The target was the acyl-coenzyme A thioesterase THEM4 from Clostridia.

Target sequence: MRQSNNRCFGCGDANPIGLHMQFQQDGDFLCSEVVVGSEYEGYQGVVHGGIVSTLLDEIMANHLYALGYTVMTAELQVRFIHPVPAGETIRLSSRIRTINRHNLYEAEAWATLPDGRVAARGQAKMLPLK

Starting nanobody, numbered sequentially along the chain: QVQLQESGGGLVQAGGSLRLSCAASGSIDSLDRLGWYRQAPGKEREQVAGIINGRILYYADSVKGRFTISRDNDTVYLQMNSLKPEDTAVYYCAANLGDDSTGPNEYRYWGQGTQVTVSS

Folding the sequences together gives this model.
Amino acid sequence: MRQSNNRCFGCGDANPIGLHMQFQQDGDFLCSEVVVGSEYEGYQGVVHGGIVSTLLDEIMANHLYALGYTVMTAELQVRFIHPVPAGETIRLSSRIRTINRHNLYEAEAWATLPDGRVAARGQAKMLPLK
Amino acid sequence: QVQLQESGGGLVQAGGSLRLSCAASGSIDSLDRLGWYRQAPGKEREQVAGIINGRILYYADSVKGRFTISRDNDTVYLQMNSLKPEDTAVYYCAANLGDDSTGPNEYRYWGQGTQVTVSS
């Protein structure tokens, strides 16, 4: 499923400080289970909001890539609902909202805690690289 | 409100074809995502195909190359070719509105299902 840069911060296997996301299809949703370690904390014990934002952006971009569309994020909106504890497994999910409507691609994503609560939501507007 | 109605199910011999239809009524201008699911007895319901705005989102590996999802206005189709006994199931049409704020991995609107039976 993955054809990204192997040095990608989100999913690159060869990036020593990367998040190393791996993706699975779940019907027409894309999913990833991720553990984010304490080296990526903001406040003690809590994953930095910027890292949560990167996870959301990465799964949305990779979802479109898996469908054959090479895009760049033009706008990313993130709503933080609950803190993401460092060291816990979280589930990232993405769904596509728009494909090639006036060169616009849109997706949304969720970060879900082990207890089922949604900790963050993301929405992206993306444009093709050509 | 959106209502979904499936049709086209039935009994068919292995190797045959069926075309399922799903008619949508109500606020169809806001429908953005549609899919076909199936559930065989004793098994969990699984998505077999998905489409958004005329673009294919998904085919299950078990049906790739044999099933084709398409949409014409308020009707979504599933063309099923080279049917196998393993395809025997109740088939459901599912849909979301573009502004639906359902949780992750969910479809909001569902049809009542149509039985497909493939005899060996």

All structures and binding effects described here were computed, not measured.

## Variant 1: R33I/P104S

R33I/P104S greatly reduced predicted binding. Binder R33, in CDR1, had formed a salt bridge with target D28 and a hydrogen bond to the I96 backbone, while P104, in CDR3, rested against target W110 and V118. Isoleucine cannot supply those polar bonds, but the variant could not be placed reliably, and neither mutation could be singled out.

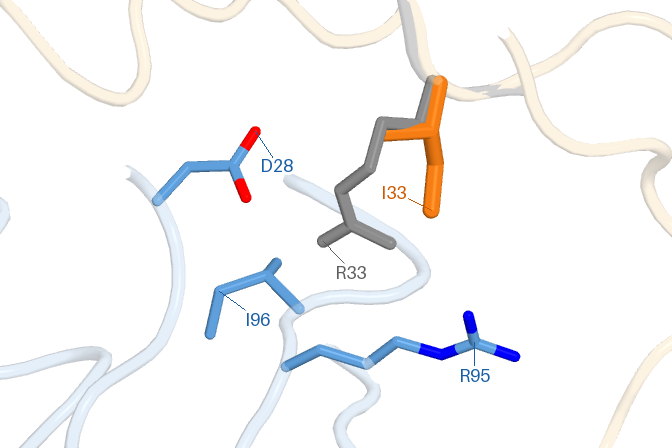
R33I near target D28, R95 and I96, with the variant overlaid on the earlier pose (old side chain gray, new orange, target residues blue). In every panel, a dashed line is a polar contact in that particular model; only those that persist from model to model count as bonds in the text.

## Variant 2: R33Y

R33Y alone was predicted to be strongly deleterious, and its placement was uncertain. Tyrosine removed a positive charge beside target R95, but also the partner for D28's carboxylate. That salt bridge probably outweighed the nearby repulsion.

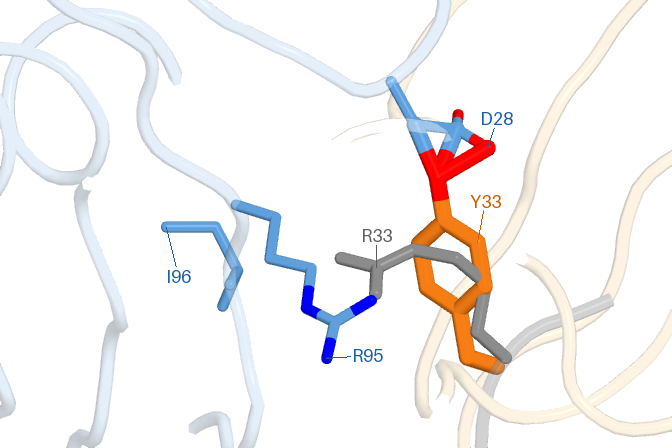
R33Y with target D28, R95 and I96.

## Variant 3: D99G/T102S/N105G

With D99G/T102S/N105G in CDR3, predicted binding was essentially unchanged. The binder gave up hydrogen bonds from T102 to target R95 and from N105 to target D26 and S93, along with D99's faint contact with target R97. The contacts did not explain why these losses were tolerated.

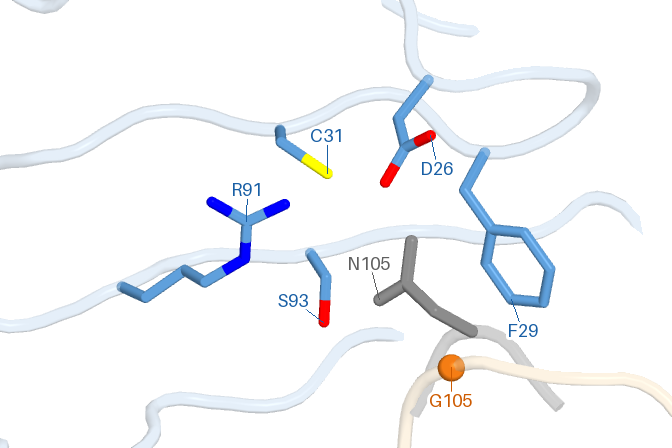
N105G with target D26, F29 and S93.

## Variant 4: N96E/D100E/G103T

N96E/D100E/G103T improved predicted binding and became the incumbent. Binder N96 had only grazed target R95, whereas the longer, acidic E96 lay against it and formed a salt bridge, a plausible source of the gain. Binder S101 also acquired a hydrogen bond to target E108. E100 lost the backbone hydrogen bond that D100 had made to R95, and position 103 still made no lasting contact.

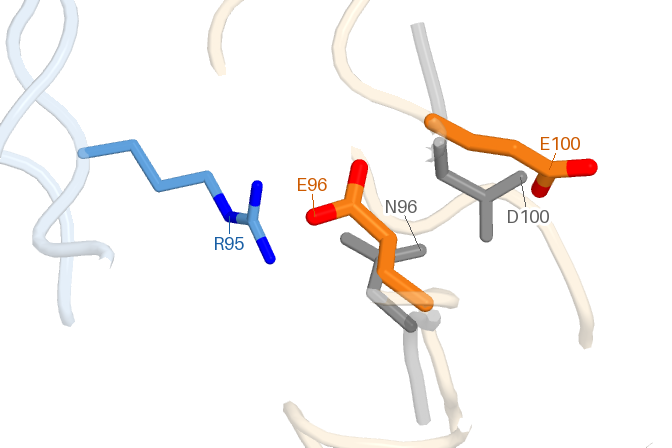
N96E and D100E with target R95.

## Variant 5: Y107F

The Y107F variant was expected to be a much weaker binder and yielded no dependable model of the complex. In CDR3, Y107 had lain against target D28 and F29 and hydrogen-bonded to D28. Phenylalanine lacks only the hydroxyl, which suggested that this bond was important.

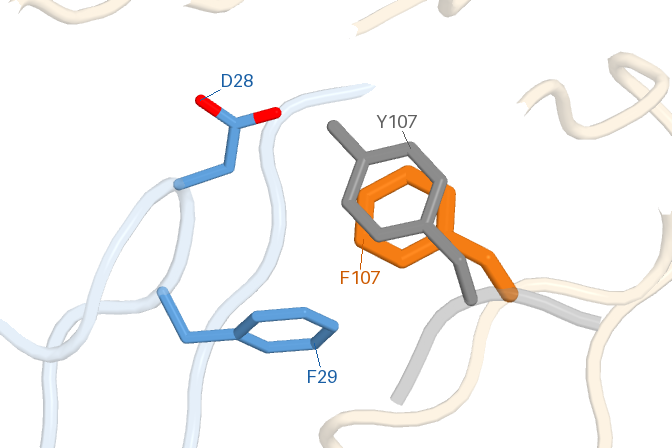
Y107F with target D28 and F29.

## Variant 6: L97M/E100F/S101G

Predicted binding was reduced by L97M/E100F/S101G. Binder F100 settled against target E108 and Q123, but G101 lost serine's hydrogen bond to E108, and M97 remained peripheral. Elsewhere, binder R33 lost its salt bridge to D28 and Y107 its contact with F29. New contacts with target R97 and I99 apparently did not compensate.

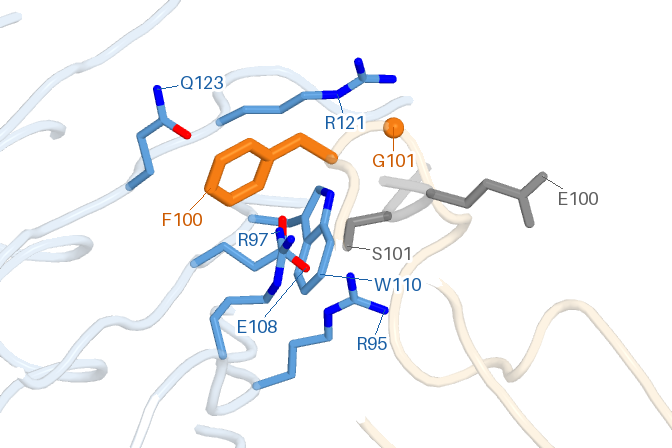
E100F and S101G with target E108, R121 and Q123.

## Variant 7: N105G

On its own, N105G was predicted to be deleterious. Glycine could not replace the amide's hydrogen bonds to target D26 and S93, and it only skimmed F29. The neutral result of variant 3 may therefore have depended on its accompanying mutations or earlier background.

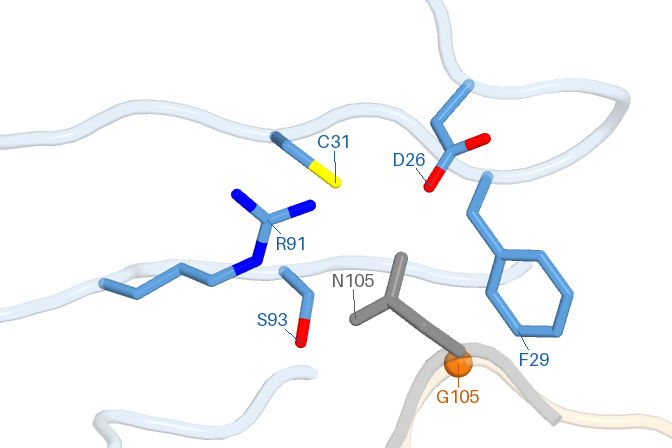
N105G with target D26, F29 and S93.

## Variant 8: I52L

I52L, in CDR2, was predicted to be beneficial and was carried forward. Isoleucine had contacted target R97, while leucine spanned I96, R97 and I99. Moving the branch one carbon outward probably suited the nonpolar surface of this strand. Binder L97 and E100 gained backbone hydrogen bonds to target R97, and T102 to W110, although the contacts of L57 with I96 and S101 with E108 disappeared.

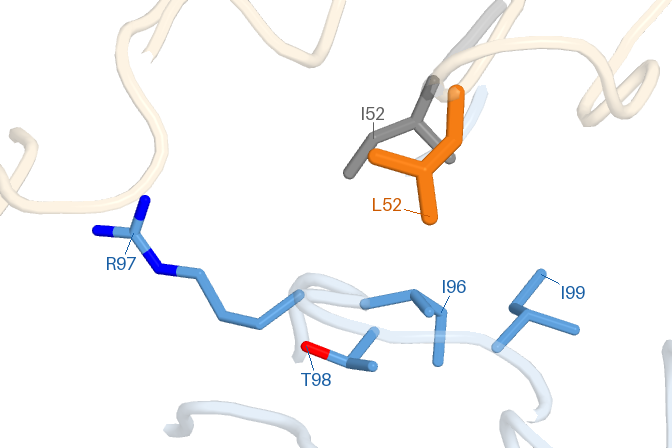
I52L with target I96, R97, T98 and I99.

## Variant 9: P104V

P104V was predicted to be neutral and was not kept. Valine preserved proline's contact with target W110 but not V118, and hydrogen bonds from binder R55, L97 and T102 lapsed. Another small hydrophobic side chain seemed sufficient here.

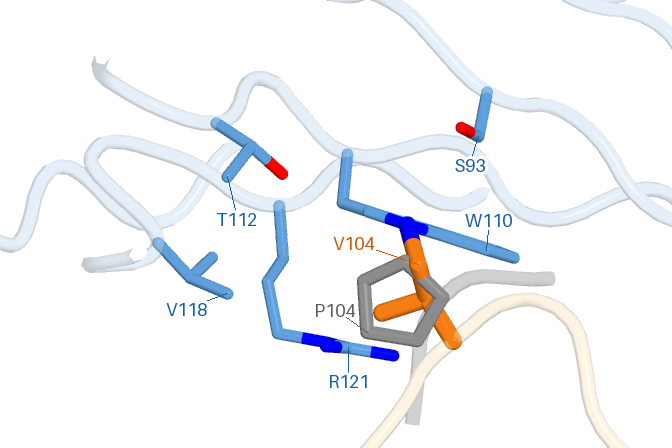
P104V with target W110 and V118.

## Variant 10: E96N/S101P/N105G

E96N/S101P/N105G was expected to give a weaker binder. N96 could not maintain the salt bridge to target R95, P101 lost serine's hydrogen bond to target R121, and G105 again forfeited the bonds to D26 and S93. CDR3 backbone bonds to target R97 also went. The result agreed with variant 7, though any of these losses could have contributed.

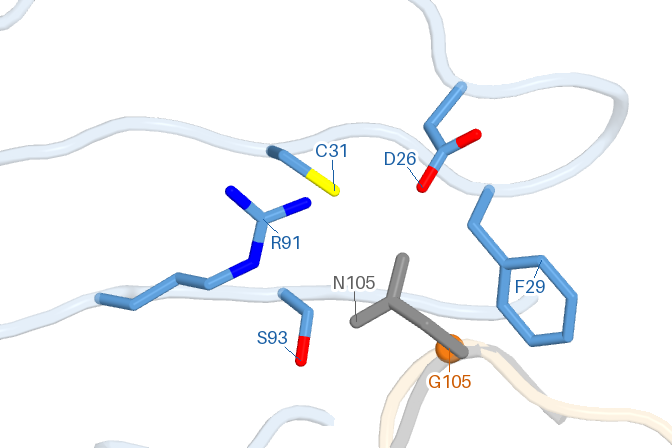
N105G with target D26, F29 and S93.

## Variant 11: L57I/T102H

Predicted binding fell sharply with L57I/T102H. In CDR2, I57 retained contact with target D28. Binder T102 had rested against target R95 and made a backbone hydrogen bond to W110, but H102 only brushed E108 and W110. The binder moved, losing hydrogen bonds to target R97 and D26, perhaps because the larger ring displaced CDR3.

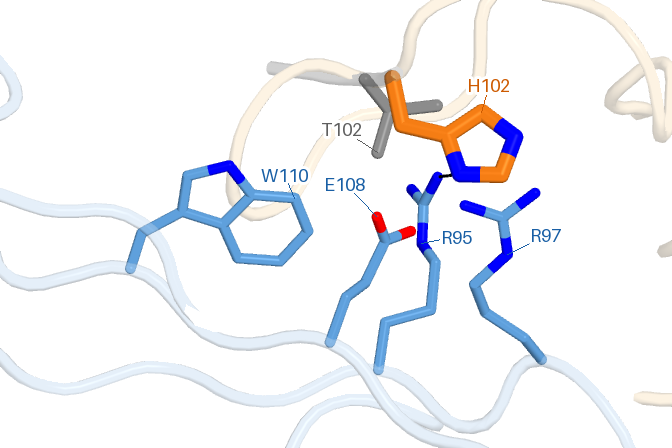
T102H with target R95, E108 and W110.

## Variant 12: Y58L/E96D

Y58L/E96D was predicted to be highly deleterious, and the binder adopted a different orientation. Y58, in CDR2, had covered target G27 and D28, whereas leucine met Q25 instead. D96 kept its charge but lost target R95. A smaller contact surface at 58, a shorter reach at 96, or both could have been responsible.

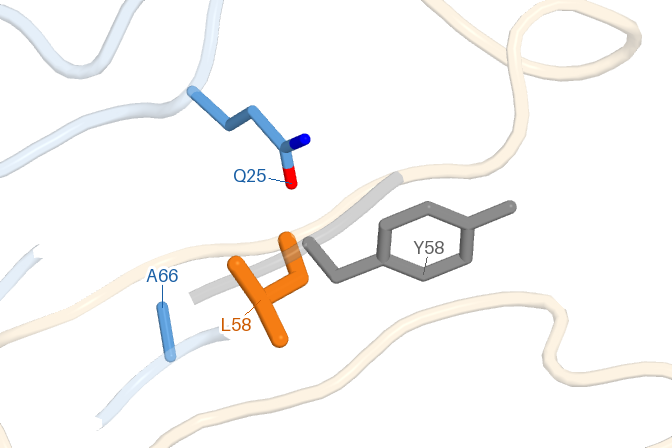
Y58L with target Q25 and A66, the old binder overlaid on the new pose.

## Variant 13: E100R

E100R left predicted binding about the same, so the incumbent stayed. Binder E100 had engaged target R97 through a backbone hydrogen bond, which was lost along with that of L97. Arginine made only glancing contact with target R95. Tolerance of a charge reversal suggested that the acid mattered little in this arrangement.

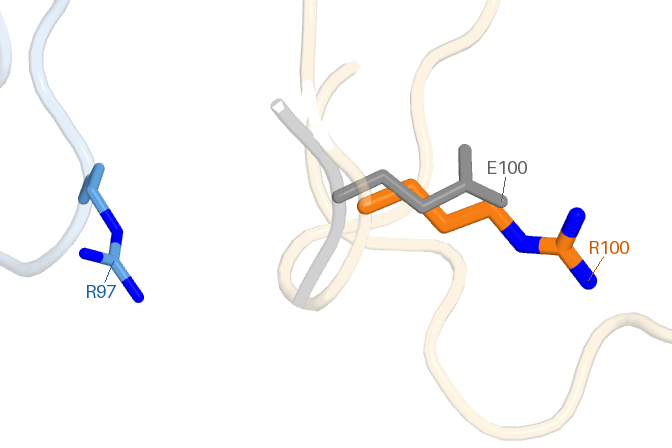
E100R with target R97.

## Variant 14: T103G/P104V

Predicted binding improved with T103G/P104V, which became the incumbent. Binder T103 had made no persistent contact, but the restored glycine formed a backbone hydrogen bond to target S93. V104 left W110 and V118 and lay loosely near F29. As the binder shifted, L57 reached target I96, Y58 reached Q25 and N105 bonded to the D26 backbone, while E96 lost its salt bridge.

Because P104V alone had been neutral, the gain probably required glycine, whose flexibility may have let CDR3 resettle, possibly with help from valine.

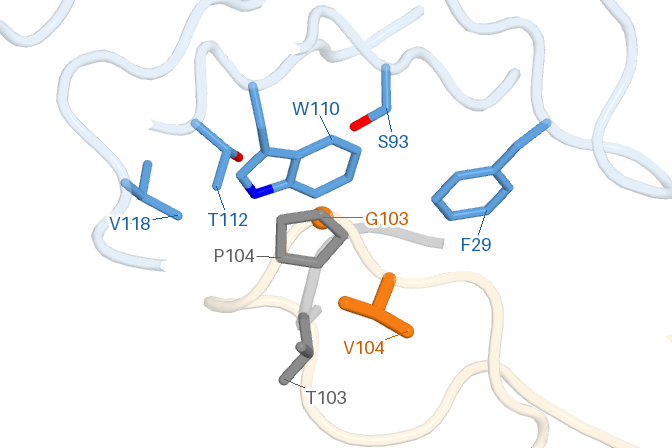
T103G and P104V with target F29, S93, W110 and V118.

## Variant 15: R55I/Y58W/S101T

R55I/Y58W/S101T was expected to be a far weaker binder, with no trustworthy placement. Binder R55 had contacted target I99, Y58 had spanned Q25, G27 and D28, and S101 had been marginal. Tryptophan may have been too bulky for that target loop, but its effect was not isolated.

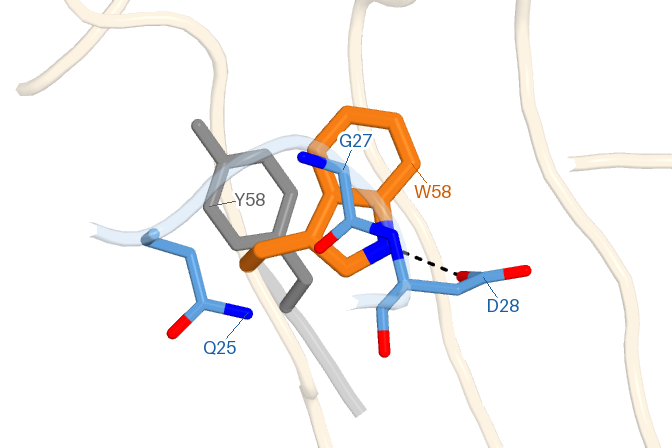
Y58W with target Q25, G27 and D28.

## Variant 16: N53K/G103R/N105H

N53K/G103R/N105H markedly reduced predicted binding. In CDR2, K53 gained a hydrogen bond to the target I99 backbone. However, R103 lost glycine's bond to target S93 and came near the like-charged R95, while H105 kept F29 but lost the bonds to D26 and D28. These CDR3 losses probably outweighed the added contacts.

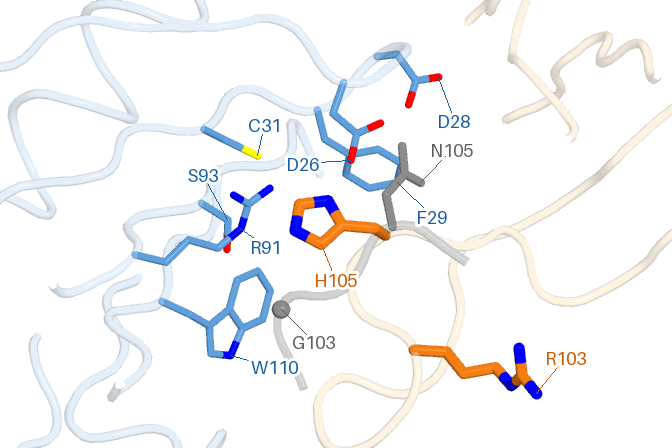
G103R and N105H with target D26, D28, F29 and S93.

## The final design

Variant 14 was the best overall, with a confidently modelled interface and much stronger predicted binding than the start. Its net mutations were I52L/N96E/D100E/P104V.

Final sequence: QVQLQESGGGLVQAGGSLRLSCAASGSIDSLDRLGWYRQAPGKEREQVAGILNGRILYYADSVKGRFTISRDNDTVYLQMNSLKPEDTAVYYCAAELGDESTGVNEYRYWGQGTQVTVSS

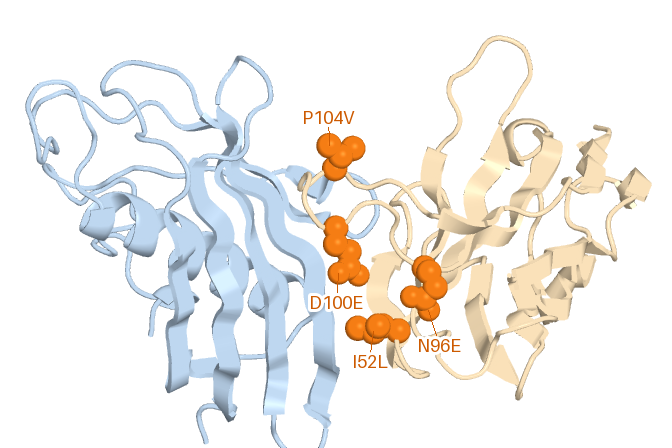
The final complex, with the target pale blue, the binder pale orange and side chains that differ from the start as orange spheres.

## What the target wants

The predictions favored surrounding target D28 with polar partners: the positive charge of binder R33, the hydroxyl of Y107, and the amides of N105 and framework Q47, the last never varied. Nonpolar contacts came from L52, R55 and L57 along target I96 to I99, and from Y58 over the Q25 to D28 stretch. Leucine was preferred to isoleucine at 52.

In CDR3, the predictions favored glycine at 103, beside target S93, and accepted proline or valine at 104. An acid near target R95 appeared useful, but the partner changed from E96 to E100 in the final model, so neither pairing was shown to be essential.

The clearest changes to avoid were R33Y, Y107F and N105G. Replacing Y58 or placing large side chains at 102 or 103 also accompanied much weaker predicted binding, though only in combination with other mutations.